# Fitting a nanobody to a META domain

The surface this nanobody covers is a set of strands and neighbouring loops on a META domain-containing protein from Parapedobacter tibetensis, mixing aromatic, aliphatic and charged side chains. All structures and outcomes here come from computation, not from an assay.

Target: MIPFLLQIAGETQENSPVYIRFDKAKGSVNGFSGCNRFFGNFHNQDDYIKFNQLASTRMACAEAHKNKLEQEFLAILRDELLRFDVADQTLNIYKDDKLLLMFGLGPLEAL

Starting nanobody: EVQLQESGGGLVQAGGSLRLSCAASGRTYEIEFIGWFRQAPGKEREFVAEINLVVGVTYYADSVKGRFTISRDNAKNTVYLQMNSLKPEDTAVYYCAAAEFGSADFGYWGQGTQVTVSS

Predicted complex (target, then binder):
């Protein structure tokens, strides 16, 4: 089951190719930020989550707006003080009580 | 463990077409990307095309854009490379390769299939 990005900074993402995967046993994270693969580690305690050592591949998107979205997405993940929750089959990432990322668990709609 | 088997290579005249297949078996649920690489005699192996198996996004080397198309059939765990408008410089051994989630590198490789384009 792979969470796909549904919202970033309040903006709905229709059919986004952006996804994130967690490996809780290894404390690692990986995914696809639209044009590039990314990899790193994560740690969560209570309702806080932090991503560390995020790296990505260096392919350029053909469309400039996708490059900007990718940079914004990765910048949010690199923030020092993120909170998260899981609600109604979504994974939600917050900064200062502001919803910055929403990922959906929607495997049945992946056509 | 993932195993990859290429097929579809052969001899074709310039301007012709071939379709290569890459059949993946084993723990295929761990694979994020499948790609095609090629190596001509005396040359280094070069990237040809790749496909993200999760979302279907594709990438091509400049030398093949517009002529080659990578696609997939998830029901059979097979990826294809449709090669059109073939040129003698496309002559090479073509390798299928797979990358696991969380890896920057293609860690699994097939044995290769020969493509020869005669003038």
């Amino acid at each position: 089951m792979i969470p796909f990005l549904l919202q970033i900074a309040g903006e709905t993402q229709e059919n986004s190719p952006v996804y994130i995967r967690f490996d809780k046993a290894k404390g690692s994270v990986n995914g696809f930020s639209g044009c590039n693969r990314f990899f790193g580690n994560f740690h969560n305690q209570d309702d806080y989550i932090k991503f560390n050592q995020l790296a990505s591949t260096r392919m350029a998107c053909a469309e400039a707006h996708k490059n900007k979205l990718e940079q914004e997405f990765l910048a949010i993940l690199r923030d020092e003080l993120l909170r998260f929750d899981v609600a109604d089959q979504t994974l939600n990432i917050y900064k200062d009580d502001k919803l910055l990322l929403m990922f959906g668990l929607g495997p049945l709609e992946a056509l | 463990e993932v195993q990859l088997q290429e097929s579809g290579g052969g001899l074709v005249q310039a301007g012709g077409s071939l379709r290569l297949s890459c059949a993946a078996s084993g723990r295929t649920y761990e694979i994020e990307f499948i790609g095609w690489f090629r190596q001509a005699p005396g040359k280094e192996r070069e990237f040809v095309a790749e496909i993200n198996l999760v979302v279907g996004v594709t990438y091509y080397a400049d030398s093949v854009k517009g002529r080659f198309t990578i696609s997939r059939d998830n029901a059979k765990n097979t990826v294809y490379l449709q090669m059109n408008s073939l040129k003698p410089e496309d002559t090479a051994v073509y390798y299928c390769a797979a990358a696991e989630f969380g890896s920057a590198d293609f860690g699994y490789w097939g044995q290769g299939t020969q493509v020869t384009v005669s003038s």

Numbering runs sequentially along each chain. Initially, the binder's CDR1 meets target Tyr19, Phe32 and Arg37, CDR2 covers a largely hydrophobic stretch from Ile2 and Phe4 to Met59, and CDR3 reaches Ile2, Arg21, Arg37 and Phe39. Each candidate makes changes to the template, the best design so far, and is compared with it.

## Candidate 1

How do phenylalanine 33 to methionine and valine 57 to isoleucine affect complex formation?

Prediction: It is strongly favoured, and this becomes the template. In CDR1, Met33 keeps contact with target Arg37 but gives up Phe32. In CDR2, the longer Ile57 retains target Phe32 and reaches Pro17. Added hydrophobic coverage may help, but neither change is tested alone here.

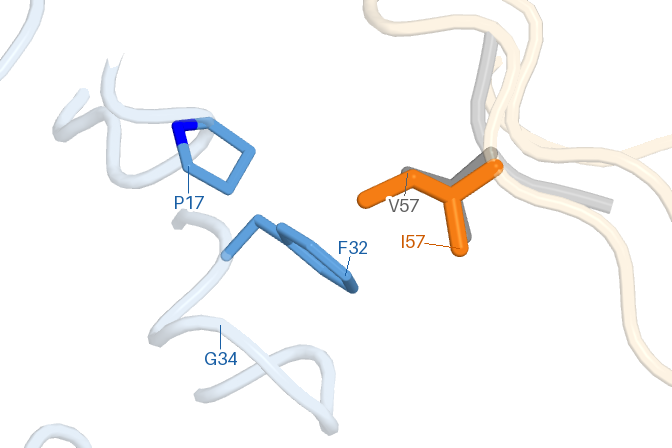
Valine 57 to isoleucine near target Pro17 and Phe32, with the old side chain gray, the new one orange and target residues blue. In every panel, a dashed line is a polar contact in that particular model; the text follows the consensus of the predictions, so the two can differ.

## Candidate 2

Does isoleucine 31 to leucine leave binding intact?

Prediction: Yes, essentially untouched, and the template stays. Neither isomer makes a lasting target contact from this CDR1 position.

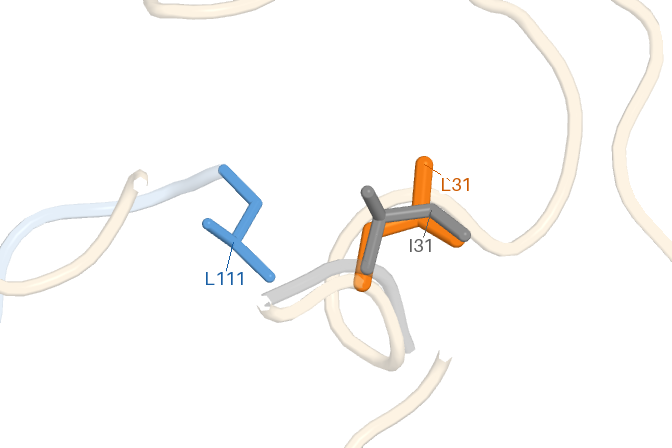
Isoleucine 31 to leucine, shown with target Leu111.

## Candidate 3

Would glycine 102 to asparagine with alanine 104 to serine be a step backward?

Prediction: Yes, modelled binding worsens. In CDR3, Asn102 only grazes target Asn30 and Phe39, as glycine did. Ser104 still meets Phe39 but loses the backbone hydrogen bond to target Arg37, while binder Glu100 gains one. This suggests an unhelpful shift of the loop, which either change could cause.

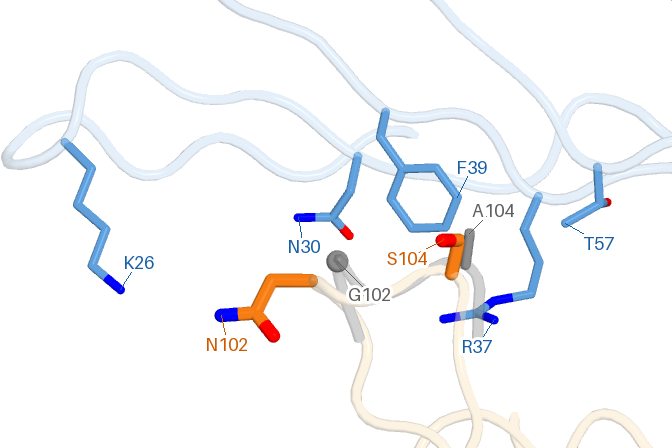
Alanine 104 to serine and glycine 102 to asparagine near target Asn30, Arg37 and Phe39.

## Candidate 4

Claim: glutamate 32 to glutamine improves on the template. Agree or disagree?

Prediction: Disagree; it is expected to bind far worse, with no reliable placement on the target. The template's Glu32, in CDR1, hydrogen-bonds to target Tyr19 and forms a salt bridge with Arg37. Glutamine is similar in shape but neutral, so the charge probably matters.

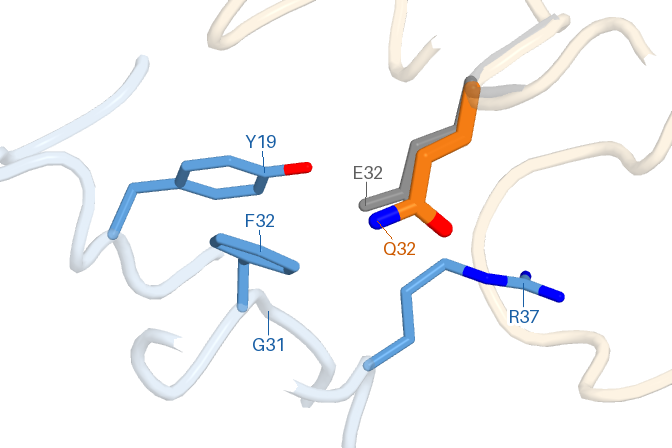
Glutamate 32 to glutamine, laid onto the earlier pose near target Tyr19 and Arg37.

## Candidate 5

What happens to complex formation when glutamate 32 to glutamine accompanies valine 54 to isoleucine?

Prediction: It is strongly disfavoured, and the pose is again uncertain. Val54 in CDR2 normally rests against target Ile2, Phe4 and Tyr19. Gln32 alone is damaging enough, so we learn only that Ile54 does not rescue it.

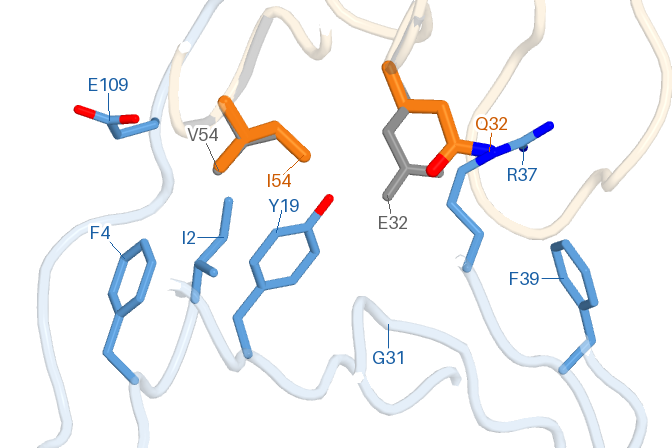
Valine 54 to isoleucine and glutamate 32 to glutamine, laid onto the earlier pose near target Ile2, Phe4, Tyr19 and Arg37.

## Candidate 6

Does binding survive glutamate 32 to asparagine?

Prediction: No, modelled binding is severely impaired, without a dependable pose. Asparagine is shorter as well as neutral. The poor showing of both amides suggests that the site by target Tyr19 and Arg37 prefers a carboxylate.

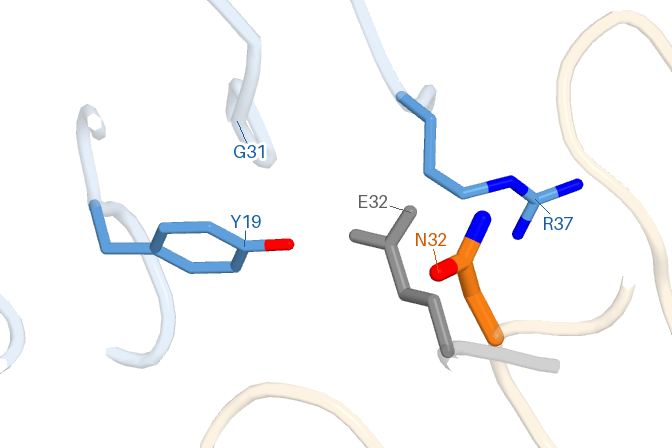
Glutamate 32 to asparagine near target Tyr19 and Arg37.

## Candidate 7

Would threonine 28 to valine set the binder back?

Prediction: No, it is more like standing still, and the template is kept. A methyl replaces a hydroxyl at a CDR1 position that engages the target consistently in neither form.

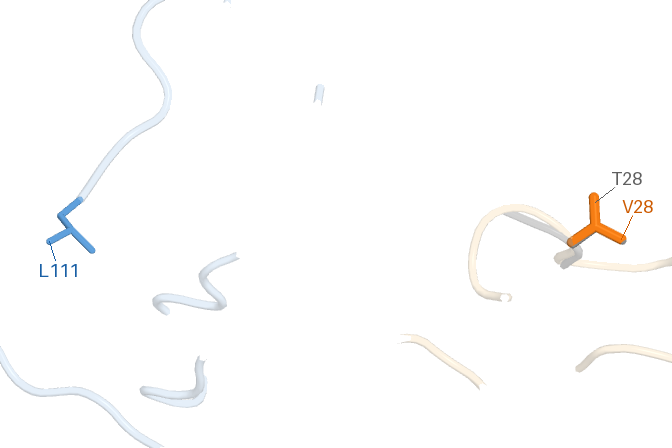
Threonine 28 to valine, shown with target Leu111.

## Candidate 8

Claim: asparagine 52 to isoleucine with tyrosine 59 to tryptophan beats the template. Agree or disagree?

Prediction: Disagree; predicted binding is far worse. These CDR2 changes remove hydrogen bonds from Asn52 to target Tyr19 and from Tyr59 to the target's Cys35 backbone. Both new side chains lean on target Phe32, which binder Val55 leaves. Binder Met33 also leaves target Arg37, and binder Asn74 meets target Leu111. The added bulk may displace the interface, though the blame cannot be divided.

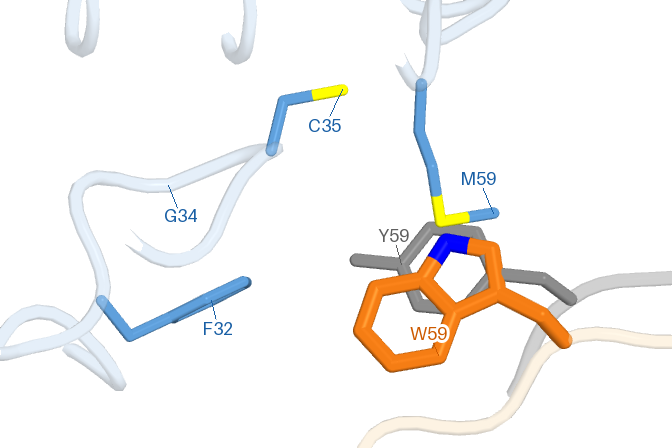
Tyrosine 59 to tryptophan near target Phe32, Cys35 and Met59.

## Candidate 9

Predict the effect of alanine 99 to leucine with alanine 104 to arginine on complex formation.

Prediction: It is strongly disfavoured, and no trustworthy pose emerges. Both CDR3 alanines lie by target Arg37, with Ala99 just brushing it and Ala104 bonding to it through the backbone. Crowding or repulsion between the arginines could be responsible.

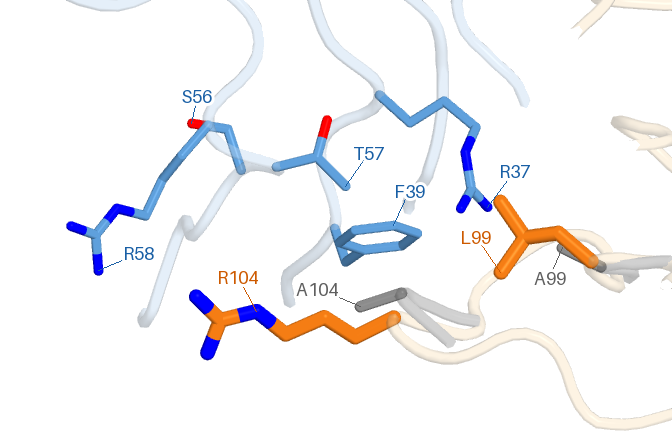
Alanine 104 to arginine and alanine 99 to leucine, laid onto the earlier pose near target Arg37 and Phe39.

## Candidate 10

Do methionine 33 to phenylalanine and alanine 104 to lysine preserve binding?

Prediction: No, they impair it in the model. Phe33 regains target Phe32, and Lys104 keeps alanine's contacts with target Arg37 and Phe39, but binder Glu32 loses its salt bridge. A positive charge beside Arg37 may be unwelcome, or the returning ring may be the cost.

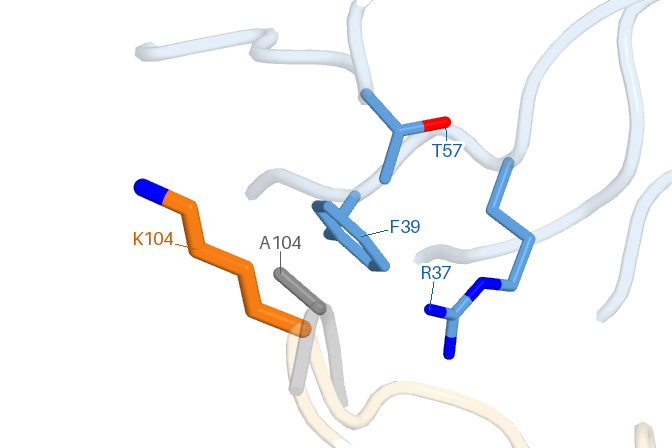
Alanine 104 to lysine near target Arg37 and Phe39.

## Candidate 11

Would isoleucine 31 to tyrosine with serine 103 to arginine lose ground?

Prediction: No, it roughly ties, so the template stands. Tyr31 finds no stable partner. In CDR3, Arg103 keeps serine's hydrogen bond to target Arg37. That bond uses the backbone, which may explain why such a different side chain is tolerated.

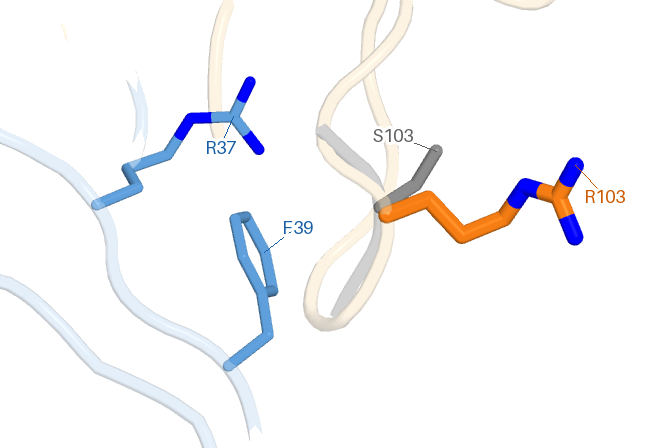
Serine 103 to arginine near target Arg37 and Phe39.

## Candidate 12

Claim: threonine 28 to serine with alanine 99 to leucine is an improvement. Agree or disagree?

Prediction: Disagree; expected binding is much worse. Ser28 stays clear of the target, while Leu99 presses against target Arg37, which alanine only brushed. Since position 28 tolerates valine and Leu99 also appears in candidate 9, crowding at 99 is the likelier cause.

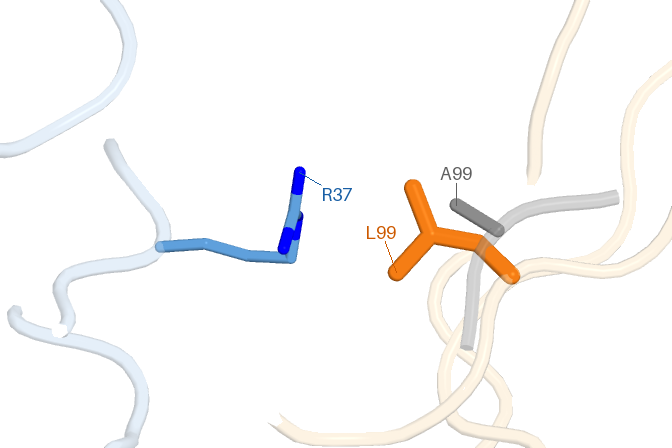
Alanine 99 to leucine beside target Arg37.

## Candidate 13

How does complex formation respond to serine 103 to aspartate with alanine 104 to leucine?

Prediction: It is favoured, giving a new template. Both positions keep their backbone bonds to target Arg37. Leu104 extends beyond target Phe39 to lie against Arg37, Phe38, Ala55, Ser56 and Thr57. Filling that space plausibly helps, although Asp103 may contribute by adding negative charge. Binder Glu32 loses its salt bridge, so that particular pairing appears dispensable.

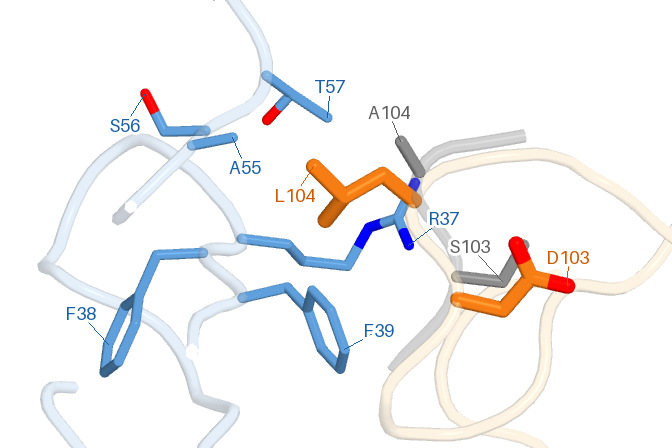
Alanine 104 to leucine and serine 103 to aspartate near target Arg37, Phe38, Phe39, Ala55, Ser56 and Thr57.

## Candidate 14

Is binding intact after methionine 33 to aspartate and glycine 102 to histidine?

Prediction: No, computed binding drops sharply. Binder Asp33, Glu32 and Glu50 all form salt bridges with target Arg37, while His102 skims target Asp23, Lys26, Asn30 and Phe39. The new contacts do not explain the loss. Clustered acids may be costly to bury, or the loop may need glycine's flexibility.

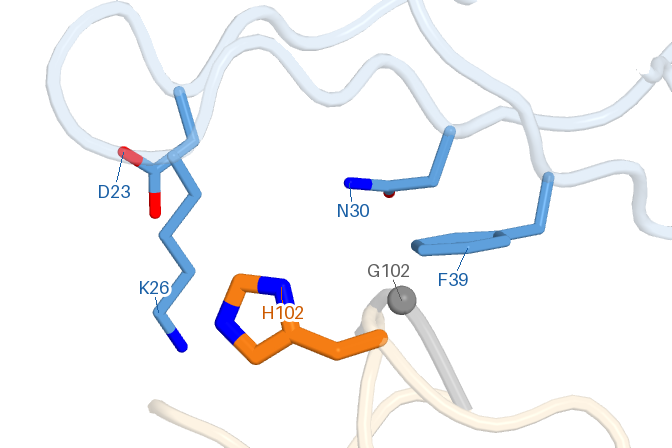
Glycine 102 to histidine near target Asp23, Lys26, Asn30 and Phe39.

## Candidate 15

Would methionine 33 to phenylalanine with leucine 104 to lysine be a step backward?

Prediction: Yes, a large one. Phe33 recovers target Phe32. Lys104 retains the backbone bond and target Phe39 but gives up the rest of leucine's packing. The pair costs more than in candidate 10, consistent with leucine being valuable here.

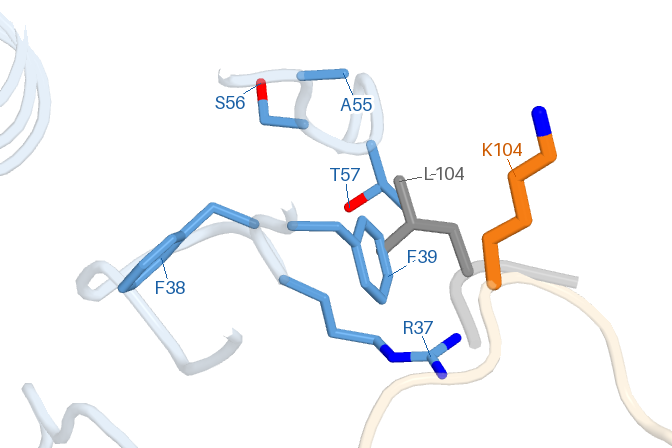
Leucine 104 to lysine near target Arg37, Phe38, Phe39, Ala55, Ser56 and Thr57.

## Candidate 16

Claim: glutamate 32 to proline with tyrosine 59 to leucine outperforms the template. Agree or disagree?

Prediction: Disagree; it is expected to bind far worse and cannot be placed with confidence. Proline cannot supply Glu32's hydrogen bond to target Tyr19, nor leucine Tyr59's bond to target Cys35. Earlier changes at 32 make proline the main suspect.

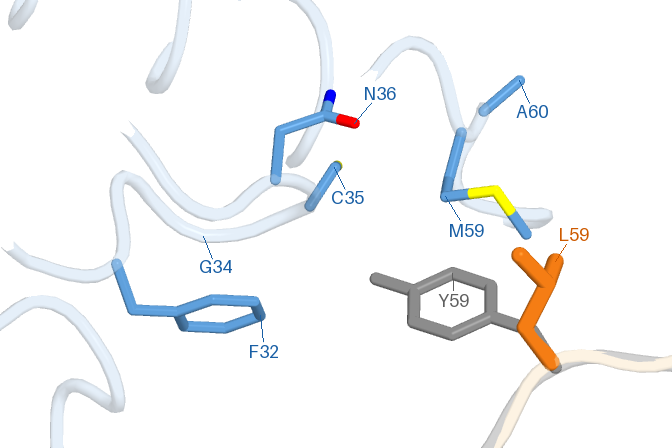
Tyrosine 59 to leucine, laid onto the earlier pose near target Cys35 and Met59.

## Candidate 17

Predict the outcome of tyrosine 59 to glycine for complex formation.

Prediction: It is favoured, and the change is carried forward. Gly59 loses the bond to target Cys35 and hardly contacts target Met59. However, binder Glu50 now meets that methionine, and binder Asn52 meets target Phe32. Removing the ring seems to let CDR2 settle closer. It also suggests that losing the tyrosine's bond is not what harms candidates 8 and 16.

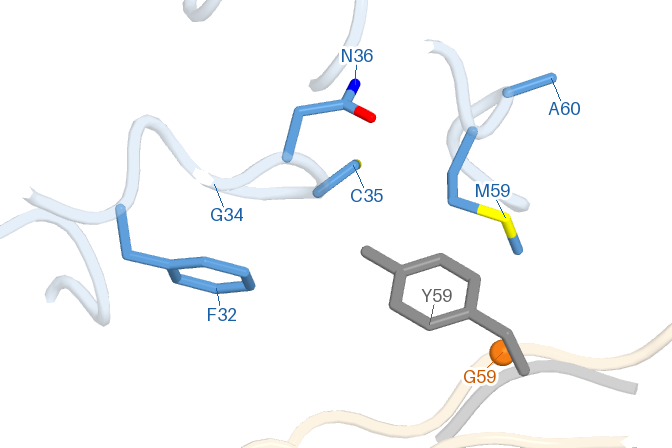
Tyrosine 59 to glycine near target Phe32, Cys35 and Met59.

## Candidate 18

Do valine 54 to isoleucine and glycine 102 to histidine leave binding intact?

Prediction: No, modelled binding suffers greatly. Ile54 keeps target Ile2 and Tyr19 but loses Phe4, while His102 rests more firmly on target Phe39 than glycine does. Either may fit poorly, and neither is tested alone.

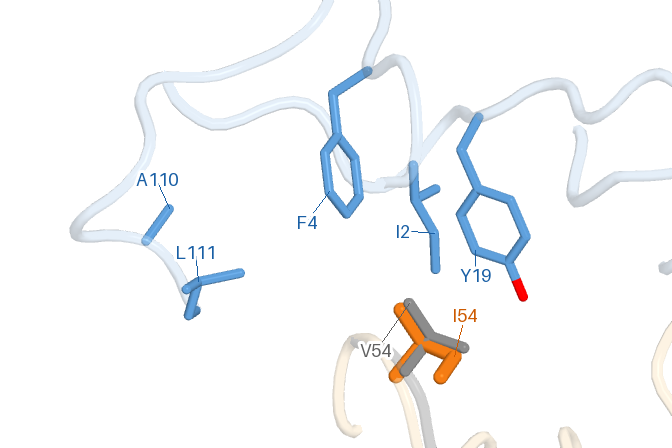
Valine 54 to isoleucine near target Ile2, Phe4 and Tyr19.

## The resulting design

Candidate 17 is the best overall, carrying Met33, Ile57, Gly59, Asp103 and Leu104. Its interface is confidently modelled, and it is predicted to bind far better than the starting nanobody.

Final nanobody: EVQLQESGGGLVQAGGSLRLSCAASGRTYEIEMIGWFRQAPGKEREFVAEINLVVGITGYADSVKGRFTISRDNAKNTVYLQMNSLKPEDTAVYYCAAAEFGDLDFGYWGQGTQVTVSS

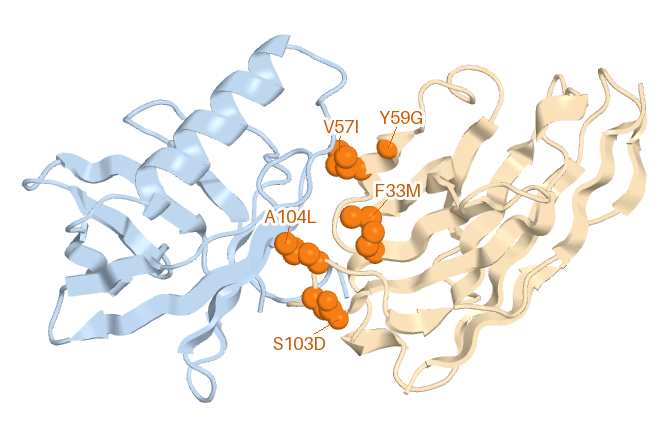
The final complex, with the target pale blue, the binder pale orange and side chains that differ from the start as orange spheres.

## What this target wants

The predictions favour hydrogen bonds to target Tyr19 from binder Glu32 and Asn52, with the glutamate best supported. Around them, the binder's aliphatic Val54, Val55 and Ile57 cover target Ile2, Phe4, Pro17 and Phe32. Glycine at binder position 59 is preferred to tyrosine, leaving binder Phe47 and Glu50 to meet target Met59.

Target Arg37 is held by binder Met33 and backbone bonds from positions 103 and 104, while binder Phe101 rests on target Arg21. Leucine at 104, gained together with Asp103, suits the space between the target's Phe39 strand and Thr57 loop. Binder positions 28 and 31 appear tolerant.

The predictions argue against neutral replacements for Glu32. Larger residues at binder positions 54, 99 and 102, positive charge at 104 and aspartate at 33 also look risky, though each appears only alongside another change. Extra salt bridges to target Arg37 do not guarantee better predicted binding.